Target, an N-acetyltransferase domain-containing protein from Balneolaceae: MKLFDLKTGDWIEAEISLASNKDIDQIKFSKEFLFDWSQEKSNSVFKILERSSGNILGLISVTDFAKELRIHINLLEVSKPNTGRNKRIEGIAGRLISFVVKESFKKGYNGFVSLRPKTALVKHYKTKYGFKELGKVMVIDGIDALQLIRKFDKQ

Starting minibinder: MSERERRERRERREREREILRQAEEIDEDDAEAVAELFDEAGLFLEAAAGADPVSDEMFRVYVRMRALDLGHLREALQ

Structure prediction before any mutation:
Amino acid sequence: MKLFDLKTGDWIEAEISLASNKDIDQIKFSKEFLFDWSQEKSNSVFKILERSSGNILGLISVTDFAKELRIHINLLEVSKPNTGRNKRIEGIAGRLISFVVKESFKKGYNGFVSLRPKTALVKHYKTKYGFKELGKVMVIDGIDALQLIRKFDKQ
Amino acid sequence: MSERERRERRERREREREILRQAEEIDEDDAEAVAELFDEAGLFLEAAAGADPVSDEMFRVYVRMRALDLGHLREALQ
Repeated sequence: MKLFDLKTGDWIEAEISLASNKDIDQIKFSKEFLFDWSQEKSNSVFKILERSSGNILGLISVTDFAKELRIHINLLEVSKPNTGRNKRIEGIAGRLISFVVKESFKKGYNGFVSLRPKTALVKHYKTKYGFKELGKVMVIDGIDALQLIRKFDKQ
Repeated sequence: MSERERRERRERREREREILRQAEEIDEDDAEAVAELFDEAGLFLEAAAGADPVSDEMFRVYVRMRALDLGHLREALQ
């Protein structure tokens, strides 16, 4: 897929794949990620990387609750160079979330994805991604999940 | 906490207990009852957004009813 480089004005080639234990170990040394991803090794962790450099741009950890027809997002992080006012690559988080929602459709869960955001991020997930609040959990599925894919797979 | 807020919290807990009781007694093969409880659990959880703590059991009822409802819908479309 393509992501937009805000510094050059060009599109870059990116890909999503499973993160290895080696990838997770290397992230500790890069200092580009704030969270401790070693705790996520028991979960399914996906990376999105820039093909030209091999740089990991972001990570997402998920759990497949097959009996509940639900994919849960445990953790999501964009690398520091790609966050904030001076971010280089745009759209990393949206592509990762869209990938998880597509996995939910492929598994027959109708796009059902859940997460537990910090209170400060509830409005962000609601307004940017279309998640709805169900108590302390936020979810998306069905038509809203399709609209998320259309919105973020066009970037 | 105000008297109004305390009353509202009590009423939500009473409604939660009733939904949890219905989930224990539900006939999972009764597609209409499953669909109704799915709707009731969803409405309860939406109304509780940002409010007092809601039990993890309530979300588990929601996801269980959702899975059953999808199964019944898919069977009806064969």

Nothing here was measured; all structures and effects on binding are model predictions.

## Variant 1: Phe59Val, Tyr62Thr

In the binder's third helix, Phe59 packs against target Arg70, Val137 and Val139, and Tyr62 against target Phe112 and Leu134. Predicted affinity is far lower than for the starting design, which remains the current lead. No reliable complex emerges. Shrinking both aromatics probably removes much of the hydrophobic contact, though their effects cannot be separated.

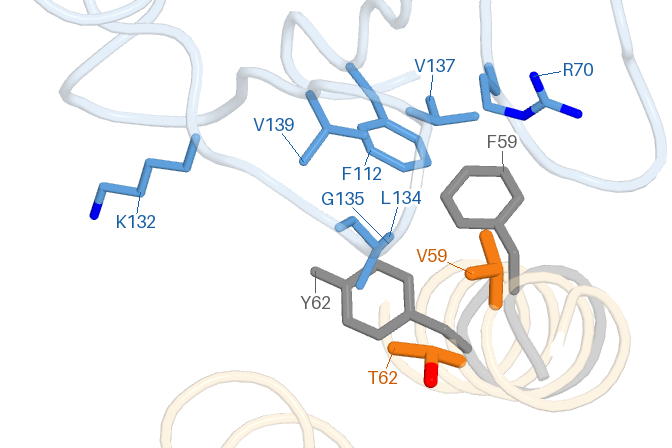
Phe59Val and Tyr62Thr near target Arg70, Phe112, Leu134 and Val137, with old side chains gray, new ones orange and target residues blue. In every panel, a dashed line is a polar contact in that particular model; a bond that most other predictions lack is treated as absent in the text.

## Variant 2: Val63Ala

Binder Val63, also in helix 3, rests on target Glu68 and Phe112. The substitution is predicted to be advantageous, and this variant becomes the current lead.

Alanine keeps both contacts. Binder Gly50 gains a backbone hydrogen bond with target Gly135, Asp52 a salt bridge with target Lys136, and Ala67 contact with target Glu68, while Arg66 loses its bond to the target's Leu69 backbone. The smaller side chain may let the binder settle more closely.

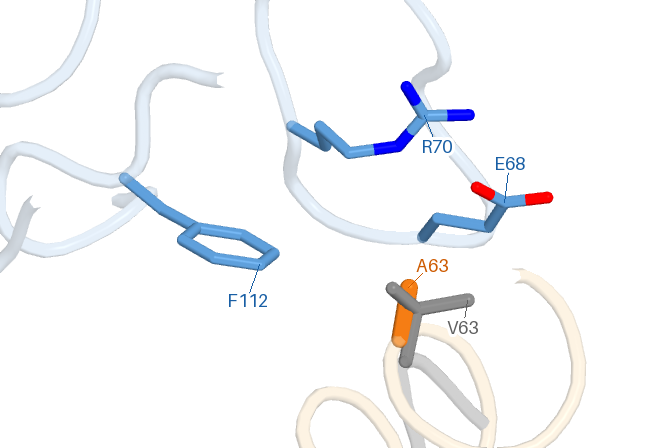
Val63Ala beside target Glu68, Arg70 and Phe112.

## Variant 3: Glu16Gln, Gly71Leu

Neither binder Glu16 (helix 1) nor Gly71 (helix 3) has a steady target contact. Predicted binding is improved, and both substitutions carry forward in the current lead. Leu71 now packs against target Leu69, while Gln16 makes no lasting contact. Added hydrophobic packing and leucine's greater helix propensity are plausible causes, but neither substitution is tested alone.

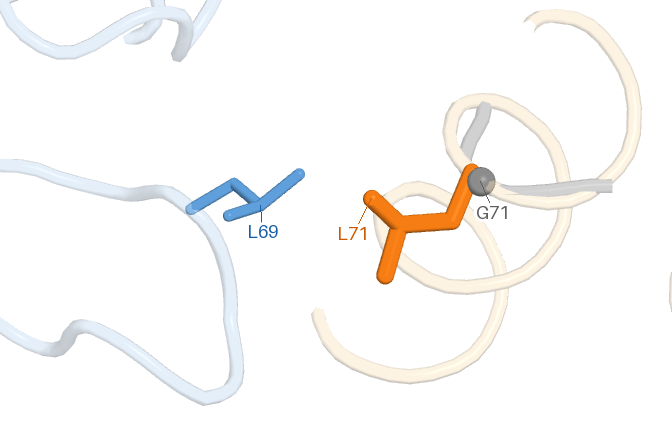
Gly71Leu beside target Leu69.

## Variant 4: Met58Ala

Binder Met58 lies in helix 3 without consistently touching the target. Predicted binding is essentially unchanged, so the current lead stays. Alanine makes no contact either, suggesting that the interface does not need this side chain.

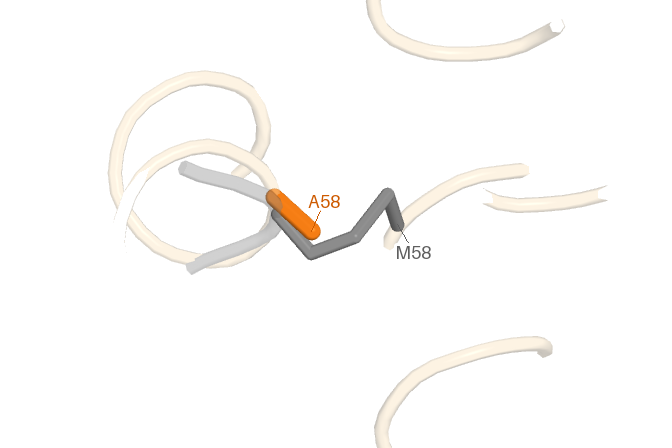
Met58Ala, with no target residue close enough to draw.

## Variant 5: Leu45Tyr, Phe59Tyr

Binder Leu45, in helix 2, packs on target Leu134 and shares a backbone hydrogen bond with target Gly135. Phe59 contacts target Arg70, Leu134, Val137 and Val139. The variant is expected to be a much weaker binder than the current lead and is dropped.

Tyr59 hydrogen-bonds to Arg70 but loses Val139. Tyr45 keeps Leu134 but loses the backbone bond, and binder Ala49, Gly50 and Asp52 lose their target partners. The extra bulk may pry that loop away; either tyrosine could be responsible.

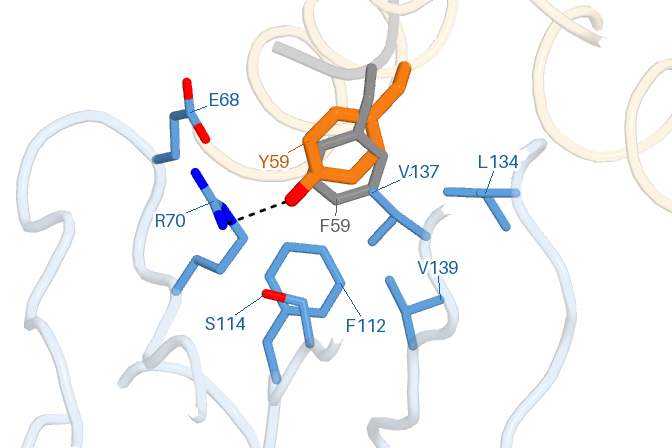
Phe59Tyr among target Arg70, Leu134, Val137 and Val139.

## Variant 6: Gly50Lys, Arg64Met

Binder Gly50, in the loop, bonds backbone to backbone with target Gly135, and Arg64, in helix 3, hydrogen-bonds to the backbone of target Lys67. Together the substitutions are predicted to be very damaging, and neither is kept.

Met64 trades the hydrogen bond for packing on target Lys67 and Glu68. Lys50 has no steady contact, and the binder's Asp52 salt bridge disappears. The loop may need glycine's flexibility, although Arg64Met could contribute too.

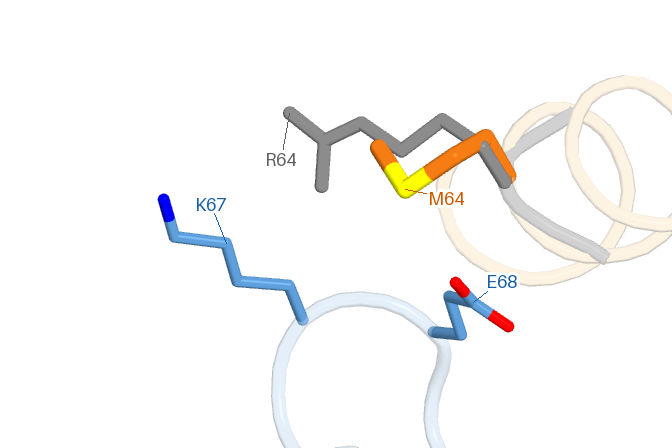
Arg64Met beside target Lys67 and Glu68.

## Variant 7: Asp39Gly

Binder Asp39, in helix 2, has no regular target partner. Glycine is predicted to be tolerated but brings no gain over the current lead, which stands. It also makes no contact, and any cost to the helix goes unseen.

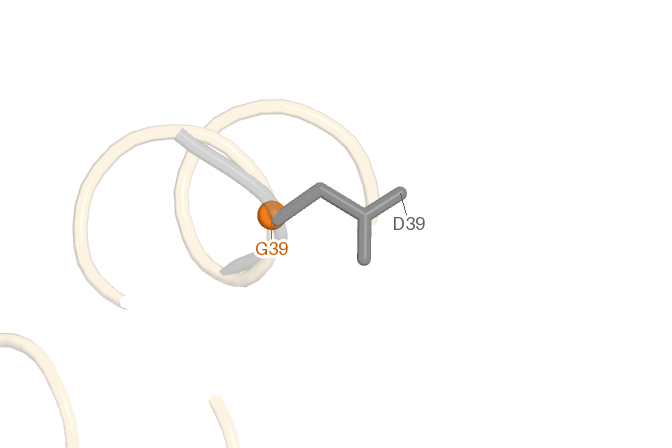
Asp39Gly, with no target residue nearby.

## Variant 8: Phe59Trp

Binder Phe59 sits against target Arg70, Leu134, Val137 and Val139. With tryptophan, predicted affinity is much lower, and the current lead is retained. Trp59 touches the same residues, but binder Ala63 leaves target Phe112 and Arg64 loses its bond to target Lys67. The larger ring may wedge this stretch of helix outward.

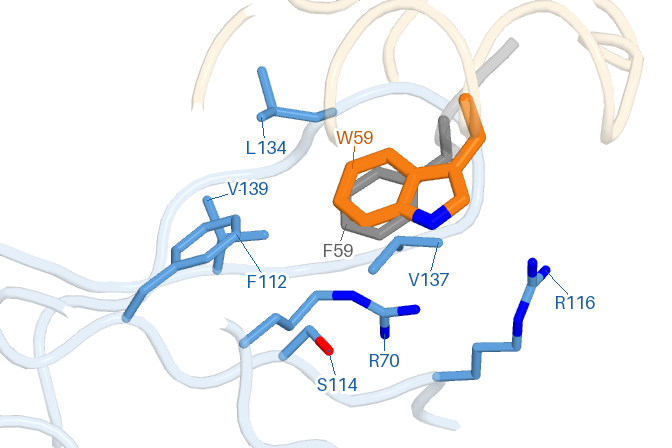
Phe59Trp among target Arg70, Phe112, Leu134, Val137 and Val139.

## Variant 9: Phe38Leu, Ala63Val

Binder Phe38, in helix 2, makes no steady target contact; Ala63 meets target Glu68 and Phe112. The pair is expected to hurt and is set aside. Leu38 stays out of the interface, and Val63 keeps alanine's partners, but binder Arg64 loses its hydrogen bond. This agrees with the preference for alanine in variant 2, though Phe38Leu may also matter.

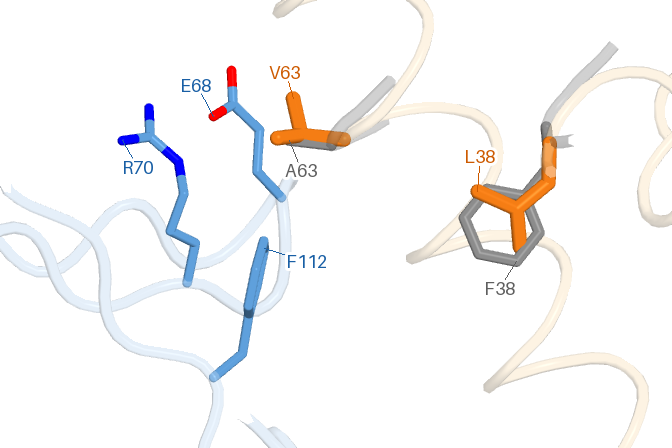
Ala63Val and Phe38Leu, with target Glu68, Arg70 and Phe112.

## Variant 10: Asp52Tyr, Leu70Asn

In the binder's loop, Asp52 forms a salt bridge with target Lys136. Binder Leu70, in helix 3, grazes target Leu69, Gly108 and Asn110. Predicted binding is reduced, leaving the current lead in place.

Tyr52 finds no partner, Asn70 only brushes Leu69, and binder Ala63 and Leu71 lose their packing on target Phe112 and Leu69, respectively. Both the missing charge pair and the looser packing could contribute.

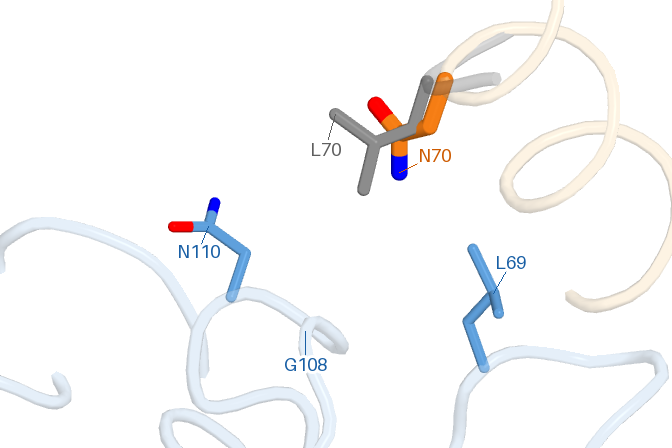
Leu70Asn near target Leu69, Gly108 and Asn110.

## Variant 11: Gly42Arg, Ala67Ser

Binder Gly42, in helix 2, just reaches target Leu134, while Ala67, in helix 3, packs on target Glu68 and Leu69. This variant is expected to be a weaker binder than the current lead and goes no further.

Arg42 remains marginal. Ser67 keeps the packing and adds a hydrogen bond to the target's Lys67 backbone, while binder Phe59 loses Leu134. The contacts do not clearly explain the result, but an extra hydrogen bond evidently guarantees no gain.

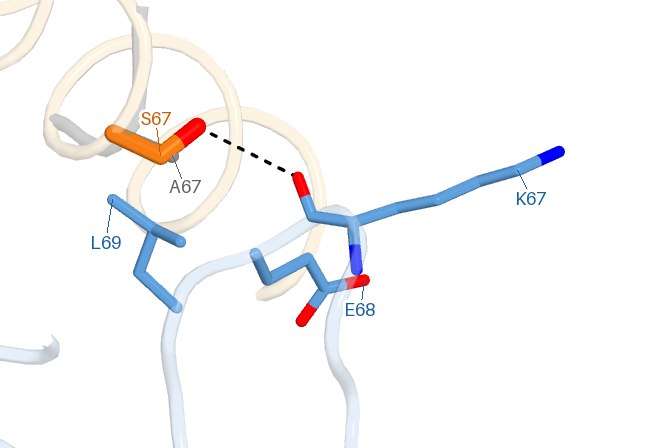
Ala67Ser beside target Lys67, Glu68 and Leu69.

## Variant 12: Arg66Glu

From helix 3, binder Arg66 forms a salt bridge with target Asp141, hydrogen-bonds to the target's Tyr109 backbone and packs on target Phe112. Predicted affinity is far lower, and the substitution is rejected. The model cannot place the binder with confidence. Glutamate cannot donate that hydrogen bond and would probably repel Asp141.

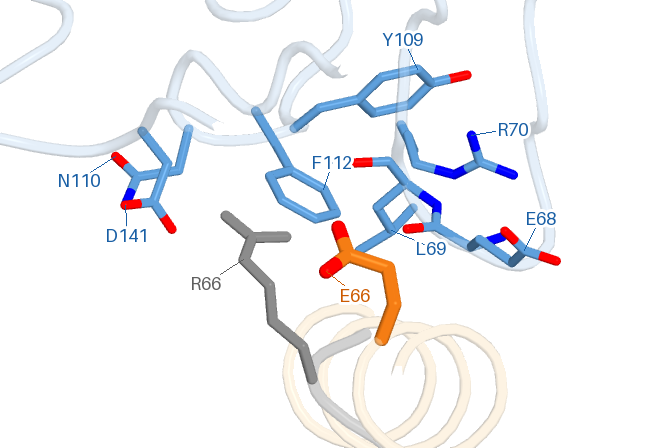
Arg66Glu laid onto the earlier design's pose, near target Tyr109, Phe112 and Asp141.

## Variant 13: Glu3Arg

Binder Glu3, at the start of helix 1, does not engage the target. Reversing its charge leaves predicted binding about the same, and the current lead holds. Arg3 also lacks contacts, so charge here seems unimportant.

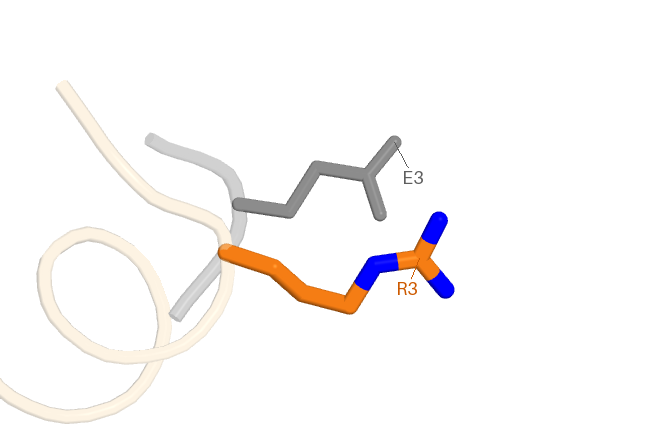
Glu3Arg, with no target residue within drawing range.

## Variant 14: Glu75Ala

Binder Glu75, near the end of helix 3, has no stable target contact. Alanine is predicted to be tolerated, without displacing the current lead. It gains no partner, and binder Phe59 loses contact with target Leu134 at no apparent cost.

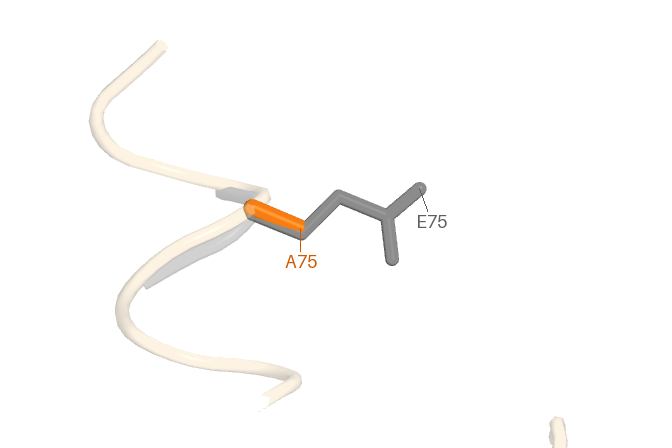
Glu75Ala, with no target residue close by.

## Variant 15: Phe59Ala

The ring of binder Phe59 spans target Arg70, Leu134, Val137 and Val139. Removing it is predicted to be severely damaging, so phenylalanine stays. Ala59 reaches only Leu134, the binder shifts, and its Leu45 and Gly50 lose their backbone bonds with target Gly135. The ring probably helps fix the whole binder's position.

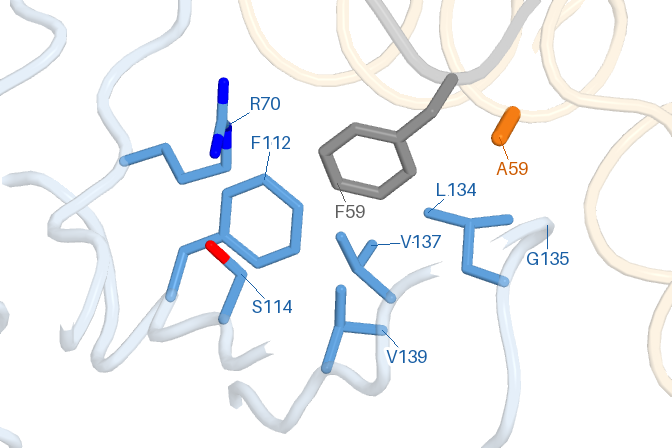
Phe59Ala among target Arg70, Leu134, Val137 and Val139.

## Variant 16: Phe59Leu

Leucine replaces binder Phe59 at the same patch of target Arg70, Leu134, Val137 and Val139. Predicted binding is sharply reduced, and the current lead is unchanged. Leu59 holds only Val137. Hydrophobicity alone appears insufficient: with both smaller and larger residues faring poorly, the site seems to suit phenylalanine's size and flat shape.

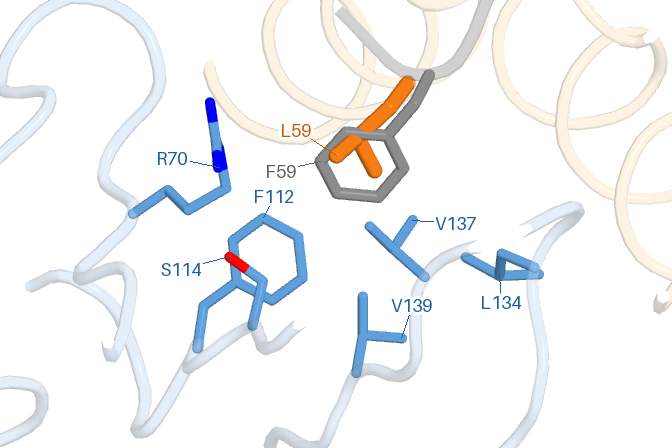
Phe59Leu among target Arg70, Leu134, Val137 and Val139.

## Variant 17: Ala49His, Arg66Val

Binder Ala49, in the loop, packs against target Glu133, and Arg66 engages target Tyr109, Phe112 and Asp141. The pair is expected to hurt greatly and is discarded. No dependable binding arrangement is found. Losing arginine's reach and charge is a likely cause, consistent with variant 12, but His49 may add to it.

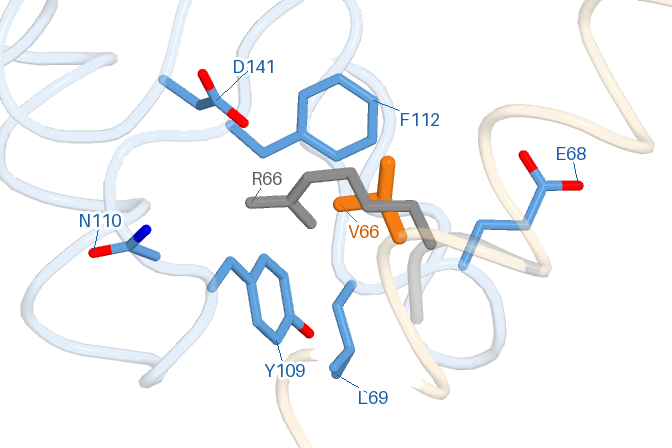
Arg66Val near target Tyr109, Phe112 and Asp141.

## Final design

The best design is variant 3, which carries Glu16Gln, Val63Ala and Gly71Leu. Its interface is confidently modelled, and its predicted affinity is higher than the starting design's.

Final sequence: MSERERRERRERRERQREILRQAEEIDEDDAEAVAELFDEAGLFLEAAAGADPVSDEMFRVYARMRALDLLHLREALQ

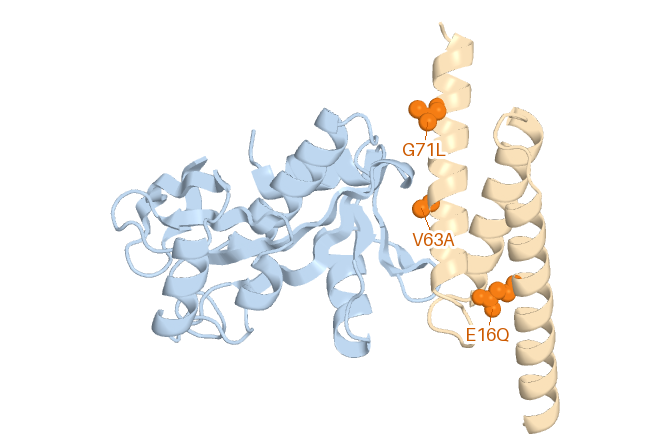
The final complex, with the target pale blue, the binder pale orange and side chains that differ from the start as orange spheres.

## What this target wants

The predictions favor a binder helix with phenylalanine at position 59, against target Arg70, Leu134, Val137 and Val139, and arginine at 66, paired with target Asp141 and the Tyr109 backbone. Between them, position 63 does better with alanine than valine against target Glu68 and Phe112. Leucine at 71, on target Leu69, also appears useful, though it was introduced alongside Glu16Gln.

Evidence from paired substitutions tentatively supports keeping binder Leu45, Ala49, Gly50 and Asp52 along target Glu133 to Lys136, as well as Tyr62, Arg64 and Ala67 in helix 3. Binder positions 3, 39, 58 and 75 tolerate the changes tried but offer no predicted gain.

The predictions argue against shrinking or enlarging Phe59, removing or reversing the charge at 66, and adding bulk at 63 or in the loop that follows helix 2.